# Design review: a minibinder for *Caulobacter vibrioides* dUTPase

The target was deoxyuridine 5'-triphosphate nucleotidohydrolase (dUTPase) from *Caulobacter vibrioides*.

Target sequence: MSAIPAGLAIRFKRWEGNADLPVPAYATVGAAGFDLRAHVPDDAPIVLKPGARCMAPTGFSVAIPDGYEMQVRPRSGLALKNGVTVVNAPGTVDSDYRGQVCVLLINLGEEDFTIRRGDRIAQGVIAAAPQWPLVEVEDLDATERGAGGFGSTGV

Starting 65-residue minibinder: GPGFDVTPEEEETLRWMARELVDALPDIGEAELEEFVDQTPFPTEDQRQLFRVIHREVLAAARAQ

Modelled complex:
């Protein structure tokens, strides 16, 4: 296709010095998430000490359609094996954000963890995030949860 | 902009980073903040220093509510 309409795809833009990293992609047909990789210099990996936090750049910006978000989630392998996770999981990338996607990582493990260029450090998941009106009311409707127990819906 | 050689997109990134940090750790101490800044691979010293400025601004704004 010579053009993809904005509402039909998640569009990624490379930052400078990122030609060697693959564009994020789903690993399998049924995958809910796609890998986010670290965009650090080859000669300057992050050595994340036990208990330390860092913000790891991915080298991409993203355009998320209105009504959606990209969640930044930990990779289960890093969490299980290394105790490395996303501090603010699930992180939210809003539909109007155009800066670089970065991952807030923490090492909850007992050993240093080294993040090298191209390492898979998180996964992105696209999820519906409609902005419903928020309205204050005086009372809420009764439900069968409240009505089905000892306390009936009251008068 | 004045004093810092960063693009608008880089500044947007730094501001996003600062907001996430303040939201997660509103009471971060000086030593812990220094460790975070040291552990984060800022591409340039200008970006590192601008991050410190933005973080202070975002934190002050959050506390003034």
């Amino acid at each position: 296709m010579s053009a993809i309409p904005a509402g039909l795809a998640i569009r990624f833009k490379r930052w400078e010095g990122n030609a060697d990293l693959p564009v994020p992609a789903y690993a399998t047909v049924g995958a809910a998430g796609f890998d986010l990789r670290a965009h650090v210099p080859d000669d300057a990996p992050i050595v994340l000490k036990p208990g330390a936090r860092c913000m790891a750049p991915t080298g991409f910006s993203v355009a998320i359609p209105d009504g959606y978000e990209m969640q930044v989630r930990p990779r289960s392998g890093l969490a299980l094996k290394n105790g490395v996770t996303v501090v603010n999981a699930p992180g939210t990338v809003d539909s109007d954000y155009r800066g670089q996607v970065c991952v807030l990582l923490i090492n909850l493990g007992e050993e240093d963890f080294t993040i090298r260029r191209g390492d898979r450090i998180a996964q992105g998941v696209i999820a519906a995030a409609p902005q419903w009106p928020l309205v204050e009311v005086e009372d809420l409707d009764a439900t069968e949860r409240g009505a089905g127990g000892f306390g009936s819906t009251g008068v | 902009g004045p004093g810092f050689d960063v693009t608008p997109e880089e500044e947007e990134t730094l501001r996003w980073m600062a907001r996430e940090l303040v939201d997660a750790l509103p009471d971060i101490g000086e030593a812990e903040l220094e460790e975070f800044v040291d552990q984060t691979p800022f591409p340039t010293e200008d970006q590192r220093q601008l991050f410190r400025v933005i973080h202070r601004e975002v934190l002050a704004a959050a506390r003034a509510q």

All structures and binding effects described here came from computed models of the complex, not from measurements.

## 1. E20R

The E20R mutant was predicted to bind more weakly than the starting design. Glu20, in the binder's first helix, had hydrogen-bonded to Asn88 in a target loop. Arginine lost that bond and only grazed the target's Met55, Asn88, Thr92 and Leu104, while the binder's Trp16 lost contact with Met55. The longer, positively charged side chain was probably a poor fit for this polar contact.

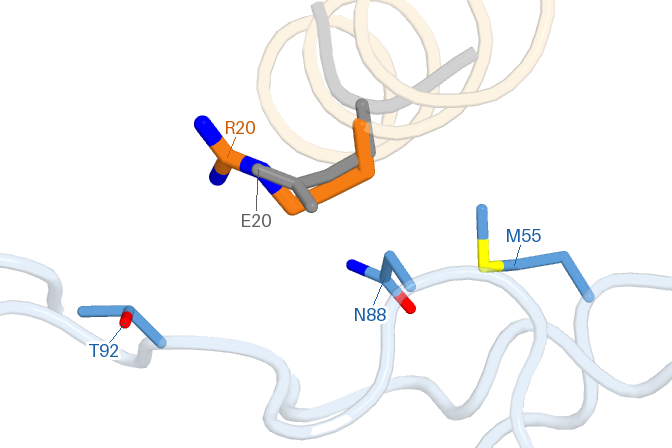
E20R near the target's Met55, Asn88 and Thr92, with the old side chain in gray, the new one in orange and target residues in blue. In every panel, a dashed line is a polar contact in that particular model; the description keeps to bonds found in a majority of the models.

## 2. M17R/L33F

Together, M17R/L33F were predicted to impair binding severely, and the model found no reliable binding mode. Met17, in the first helix, had rested against the target's Met55, while Leu33, in the second, had made no consistent target contact. A charge in a nonpolar contact could have been costly, or the phenylalanine could have disturbed the binder's own packing. The starting design remained the running best.

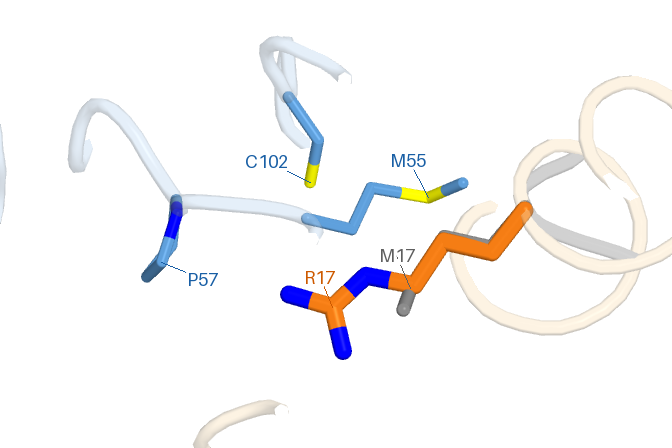
M17R with the target's Met55, Pro57 and Cys102.

## 3. Q39L

Q39L was predicted to strengthen binding and became the running best. Gln39, in the second helix, had hydrogen-bonded to the target backbone at Val47 and Lys49 and touched Leu48, Ala52 and Cys54. Leucine traded all of this for packing against Ile46, on a target strand. Elsewhere, the binder's Met17 gained contact with the target's Cys102, and its Trp16 lost contact with Met55.

A well-matched hydrophobic contact may have been worth more than the hydrogen bonds, since polar groups must give up bonds to water before pairing with each other.

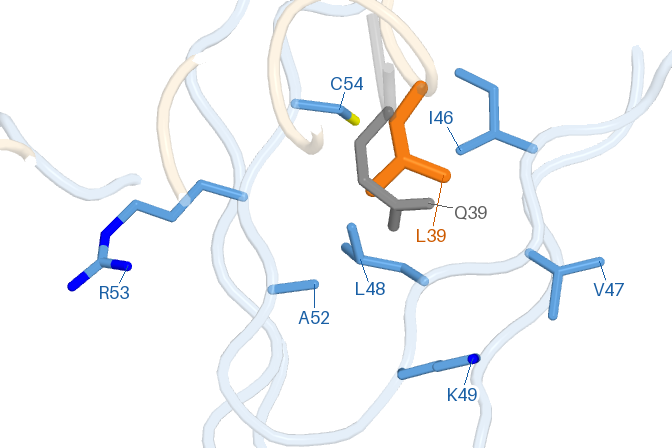
Q39L beside the target's Ile46, Val47, Leu48, Lys49, Ala52 and Cys54.

## 4. L39T/T40Y

Predicted binding was much weaker for L39T/T40Y than for the running best, and the binder could not be placed with confidence. Leu39 had packed against the target's Ile46. Thr40, in the loop after the second helix, had both touched the target's Met55 and hydrogen-bonded to its backbone. Threonine at 39 offered less nonpolar surface, and tyrosine at 40 was probably too long to reproduce the close backbone bond, though the two effects could not be separated.

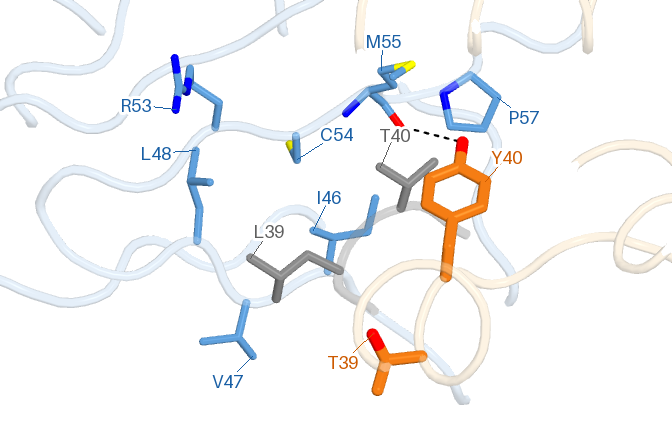
T40Y and L39T near the target's Ile46, Cys54, Met55 and Pro57.

## 5. L25Y

On its own, L25Y was predicted to diminish binding. Leu25, in the loop between the first two helices, had lain against the target's Arg53, and tyrosine did the same. Aromatic rings often pair well with arginine, but this one brought no predicted benefit, and the contacts did not explain the loss.

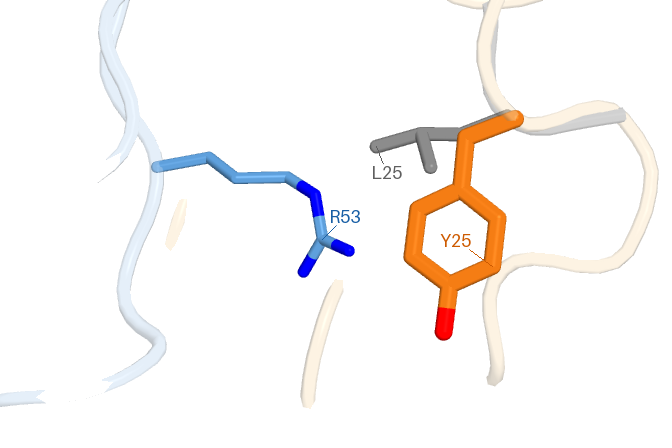
L25Y next to the target's Arg53.

## 6. F36I/P41S

The F36I/P41S mutant was predicted to bind more weakly. Phe36, in the second helix, had covered the target's Arg53, Cys54, Met55 and Leu104, of which isoleucine kept only Arg53 and Met55. The binder's loop residue Pro41 had packed against the target's Ile46 and Pro57, whereas serine reached only Pro57. New contacts from the binder's Trp16 to Leu104 and its Phe51 to Met55 apparently did not compensate.

Losing proline's rigid, nonpolar ring was one plausible cause, and a beta-branched isoleucine in a helix was another.

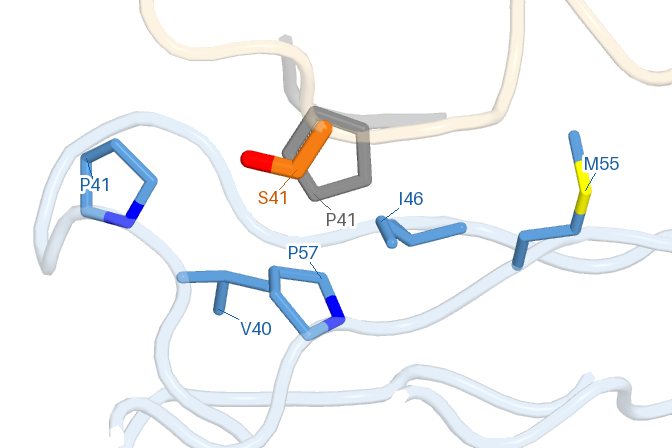
P41S with the target's Val40, Pro41, Ile46 and Pro57.

## 7. L25Y/P41W

L25Y/P41W was predicted to weaken binding sharply. Tyr25 again lay against the target's Arg53. Tryptophan at binder position 41 left Ile46 and spread across the target's His39, Val40, Pro41 and Pro57, and the binder's Trp16 regained contact with Met55.

This pair fared worse than L25Y alone, suggesting that the tryptophan added a penalty despite touching more of the target. The loss of the Ile46 contact or of proline's restraint on the loop may have been responsible.

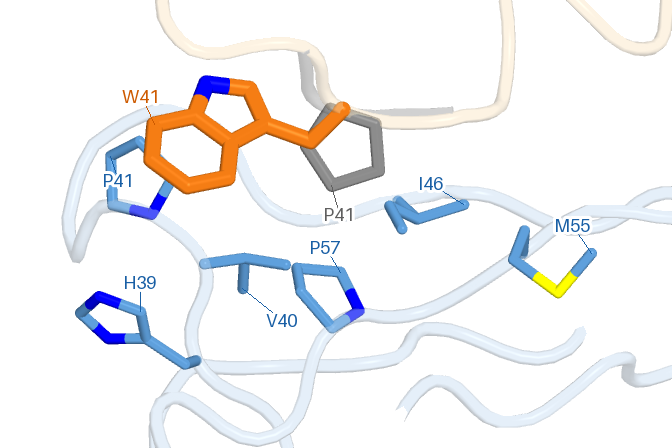
P41W among the target's His39, Val40, Pro41, Ile46 and Pro57.

## 8. E32H/T40I

With E32H/T40I, the design was predicted to bind far more weakly, and no dependable complex emerged. Glu32, in the second helix, had formed a salt bridge with the target's Arg53, which histidine could not replace. Isoleucine kept the branched shape of Thr40 but lacked a hydroxyl to offer the backbone of the target's Met55. Either change could have accounted for the result.

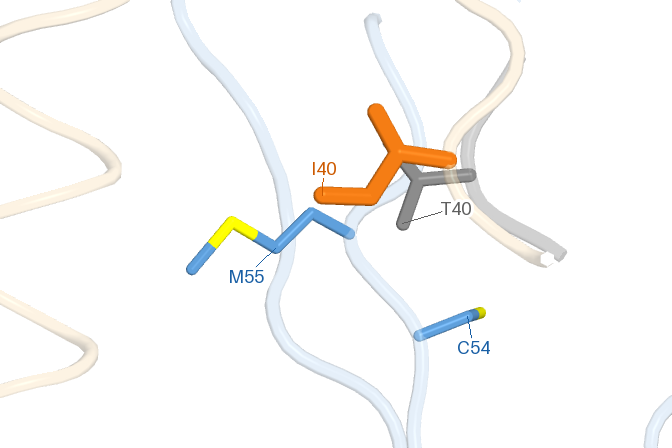
T40I beside the target's Cys54 and Met55.

## 9. T40A

The single swap T40A was predicted to impair binding greatly. Alanine lost the hydrogen bond to the backbone of the target's Met55 and made only slight contact with that residue. The binder's Leu39 picked up a contact with Cys54, which evidently did not make up the difference.

This mutant isolated position 40. Alanine was too small to cause crowding, so the loss most likely reflected the missing threonine hydroxyl and the packing around it.

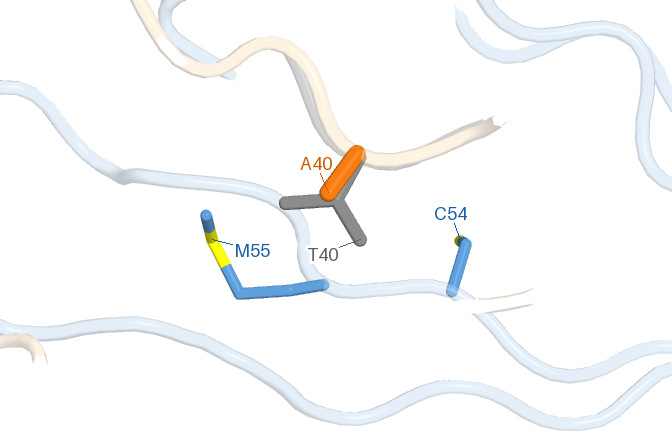
T40A with the target's Cys54 and Met55.

## 10. L25R/E32F

A large drop in binding was predicted for L25R/E32F. Both positions faced the target's Arg53. Arginine at 25 put a positive charge close to it, while phenylalanine at 32 replaced the salt bridge with simple packing. Adding repulsion while removing attraction offered a likely explanation, although neither swap was tested alone. The Q39L design remained the running best.

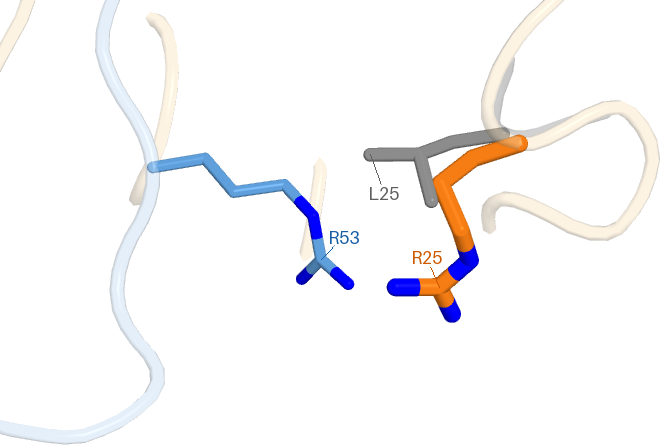
L25R close to the target's Arg53.

## 11. E20Q/I54L

E20Q/I54L was predicted to improve binding, and both swaps joined Q39L in the running best. Gln20 kept the hydrogen bond that glutamate had made to the target's Asn88. Position 54, in the binder's third helix, had no consistent target contact as either isoleucine or leucine.

Glutamine preserved glutamate's reach and may have been easier to bury without the charge, while leucine may have suited the binder's helix better. The unchanged contacts did not reveal which swap helped.

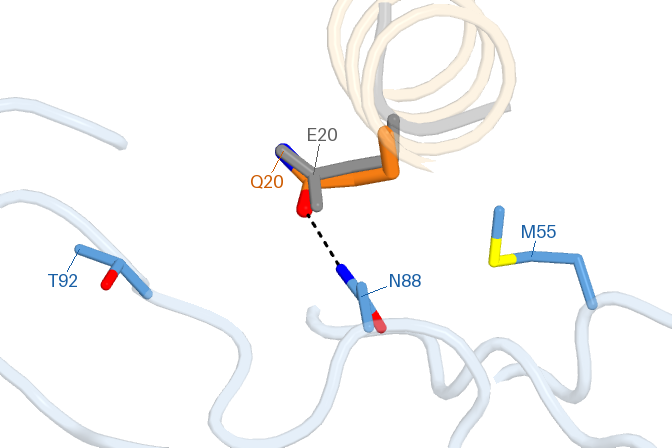
E20Q near the target's Met55, Asn88 and Thr92.

## 12. W16H/L25E

The W16H/L25E mutant was predicted to bind about as tightly as the running best and was not carried forward. Trp16, in the first helix, had packed against the target's Tyr97 and Cys102, and the smaller histidine kept only Tyr97. Glu25 stayed against the target's Arg53 and added a salt bridge to it. The new charge pair may have offset the lost packing, or both swaps may have been nearly neutral.

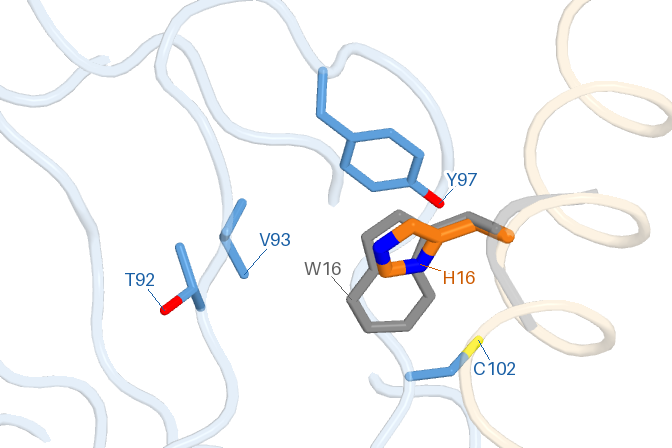
W16H with the target's Thr92, Val93, Tyr97 and Cys102.

## 13. E9V/W16L

Combining E9V/W16L was predicted to diminish binding drastically, leaving the binder's placement uncertain. Glu9, early in the first helix, had rested against the target's Trp15. Valine there was shorter and less favorable for a helix, while leucine at 16 removed the aromatic ring that had met the target's Tyr97. Since the histidine mutant had held up, a flat ring at 16 may have mattered, but the valine could also have been responsible.

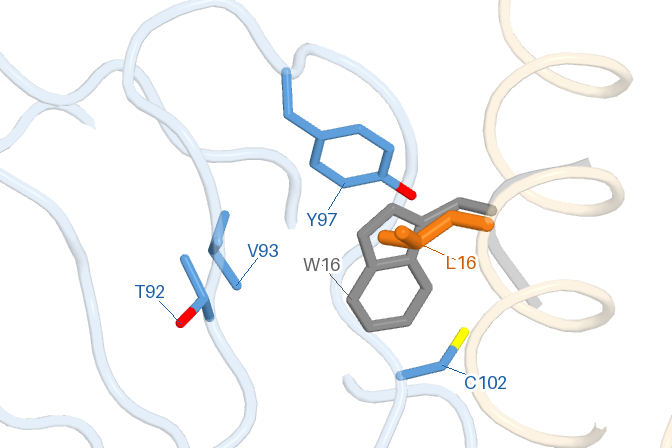
W16L near the target's Thr92, Val93, Tyr97 and Cys102.

## 14. E9L/F36L

E9L/F36L was predicted to boost binding and became the running best. Leu9 kept the contact with the target's Trp15 and extended to Arg98 and Gly99, where the binder's Glu12 stopped packing. Leu36 touched only the target's Arg53, giving up phenylalanine's contacts with Cys54, Met55 and Leu104.

A nonpolar, helix-friendly side chain beside Trp15 was a plausible source of the gain, although neither swap was isolated. The broad footprint of Phe36 was evidently dispensable in this combination.

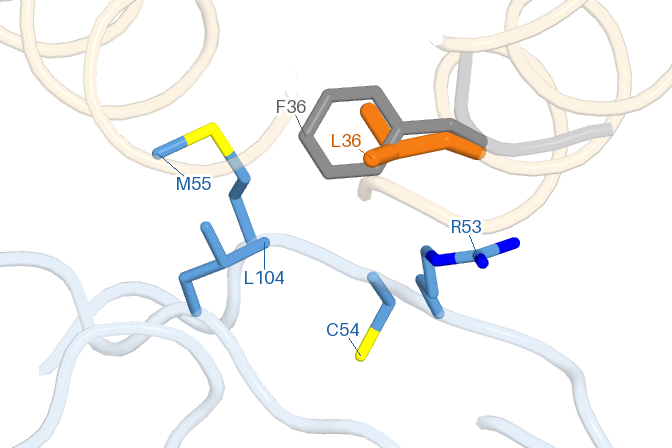
F36L beside the target's Arg53, Cys54, Met55 and Leu104.

## 15. L39W/P41Y

The L39W/P41Y mutant was predicted to bind much more weakly. Trp39 lay against the target's Val47 and Lys49, and Tyr41 against the target's Val40, Pro41 and Pro57. Neither retained the Ile46 contact that leucine and proline had shared. Elsewhere, the binder's Leu9 lost Gly99, its Glu12 regained Arg98, and its Phe51 met Met55. The large rings seemed to settle on neighboring surfaces at the expense of a closer fit around Ile46.

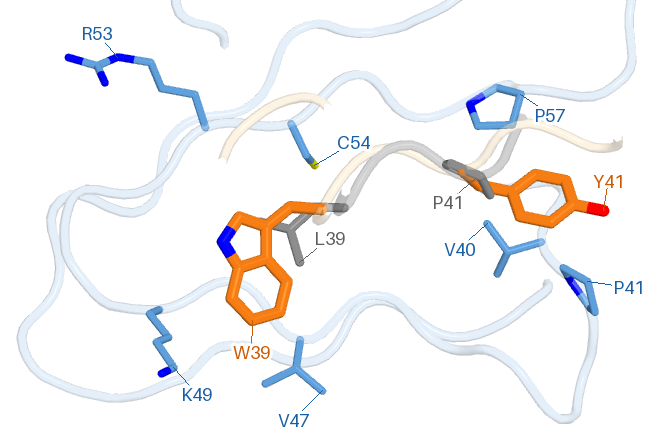
L39W and P41Y among the target's Val40, Pro41, Val47, Lys49 and Pro57.

## 16. L21M/T40Q

L21M/T40Q was predicted to weaken binding severely and gave no trustworthy pose. Leu21, in the first helix, had only brushed the target's Leu104. Glutamine at 40 could still form hydrogen bonds, but its extra length probably prevented it from meeting the backbone of the target's Met55 as threonine had. This agreed with the other swaps at 40, although a contribution from the methionine could not be excluded.

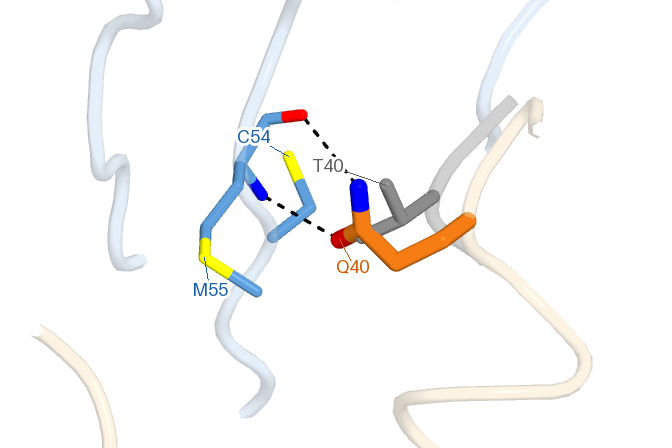
T40Q with the target's Cys54 and Met55.

## The final design and what the target favored

The best design overall was mutant 14, carrying E9L/E20Q/F36L/Q39L/I54L. It was predicted to bind far more tightly than the starting design, with a confidently modelled interface.

Final sequence: GPGFDVTPLEEETLRWMARQLVDALPDIGEAELEELVDLTPFPTEDQRQLFRVLHREVLAAARAQ

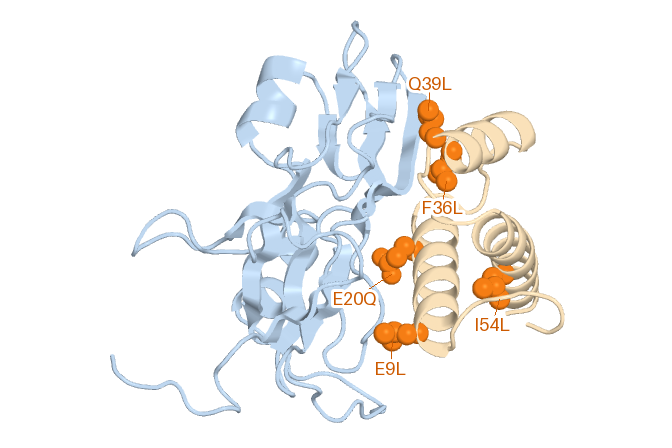
The whole final complex, with the target in pale blue, the binder in pale orange and the side chains that differ from the start as orange spheres.

The predictions most clearly favored threonine at binder position 40, hydrogen-bonded to the backbone of the target's Met55. Every mutant that replaced it fared far worse, including the lone swap to alanine. On either side, they favored the compact, nonpolar Leu39 and Pro41 against the target's Ile46, with the proline also meeting Pro57. Mutants with large aromatics at these positions were strongly disfavored.

Along the first helix, the favored design placed Leu9 against the target's Trp15, an aromatic ring at 16 against Tyr97, and Met17 against Met55 and Cys102. At 20, the predictions favored glutamine or glutamate bonding to the target's Asn88 over arginine. The binder's Glu12 and Thr13 hydrogen-bonded to the target backbone at Arg98 and Gln100, respectively, but were never varied.

Around the target's Arg53, the predictions favored leucines at binder positions 25 and 36. Glutamate at 25 appeared tolerable, while tyrosine and a mutant carrying arginine were disfavored. Both mutants that replaced Glu32 fared far worse, but each carried another swap, and its salt bridge was not among the final contacts. Overall, the models favored close-fitting nonpolar side chains and polar groups of the right length over added bulk or positive charge.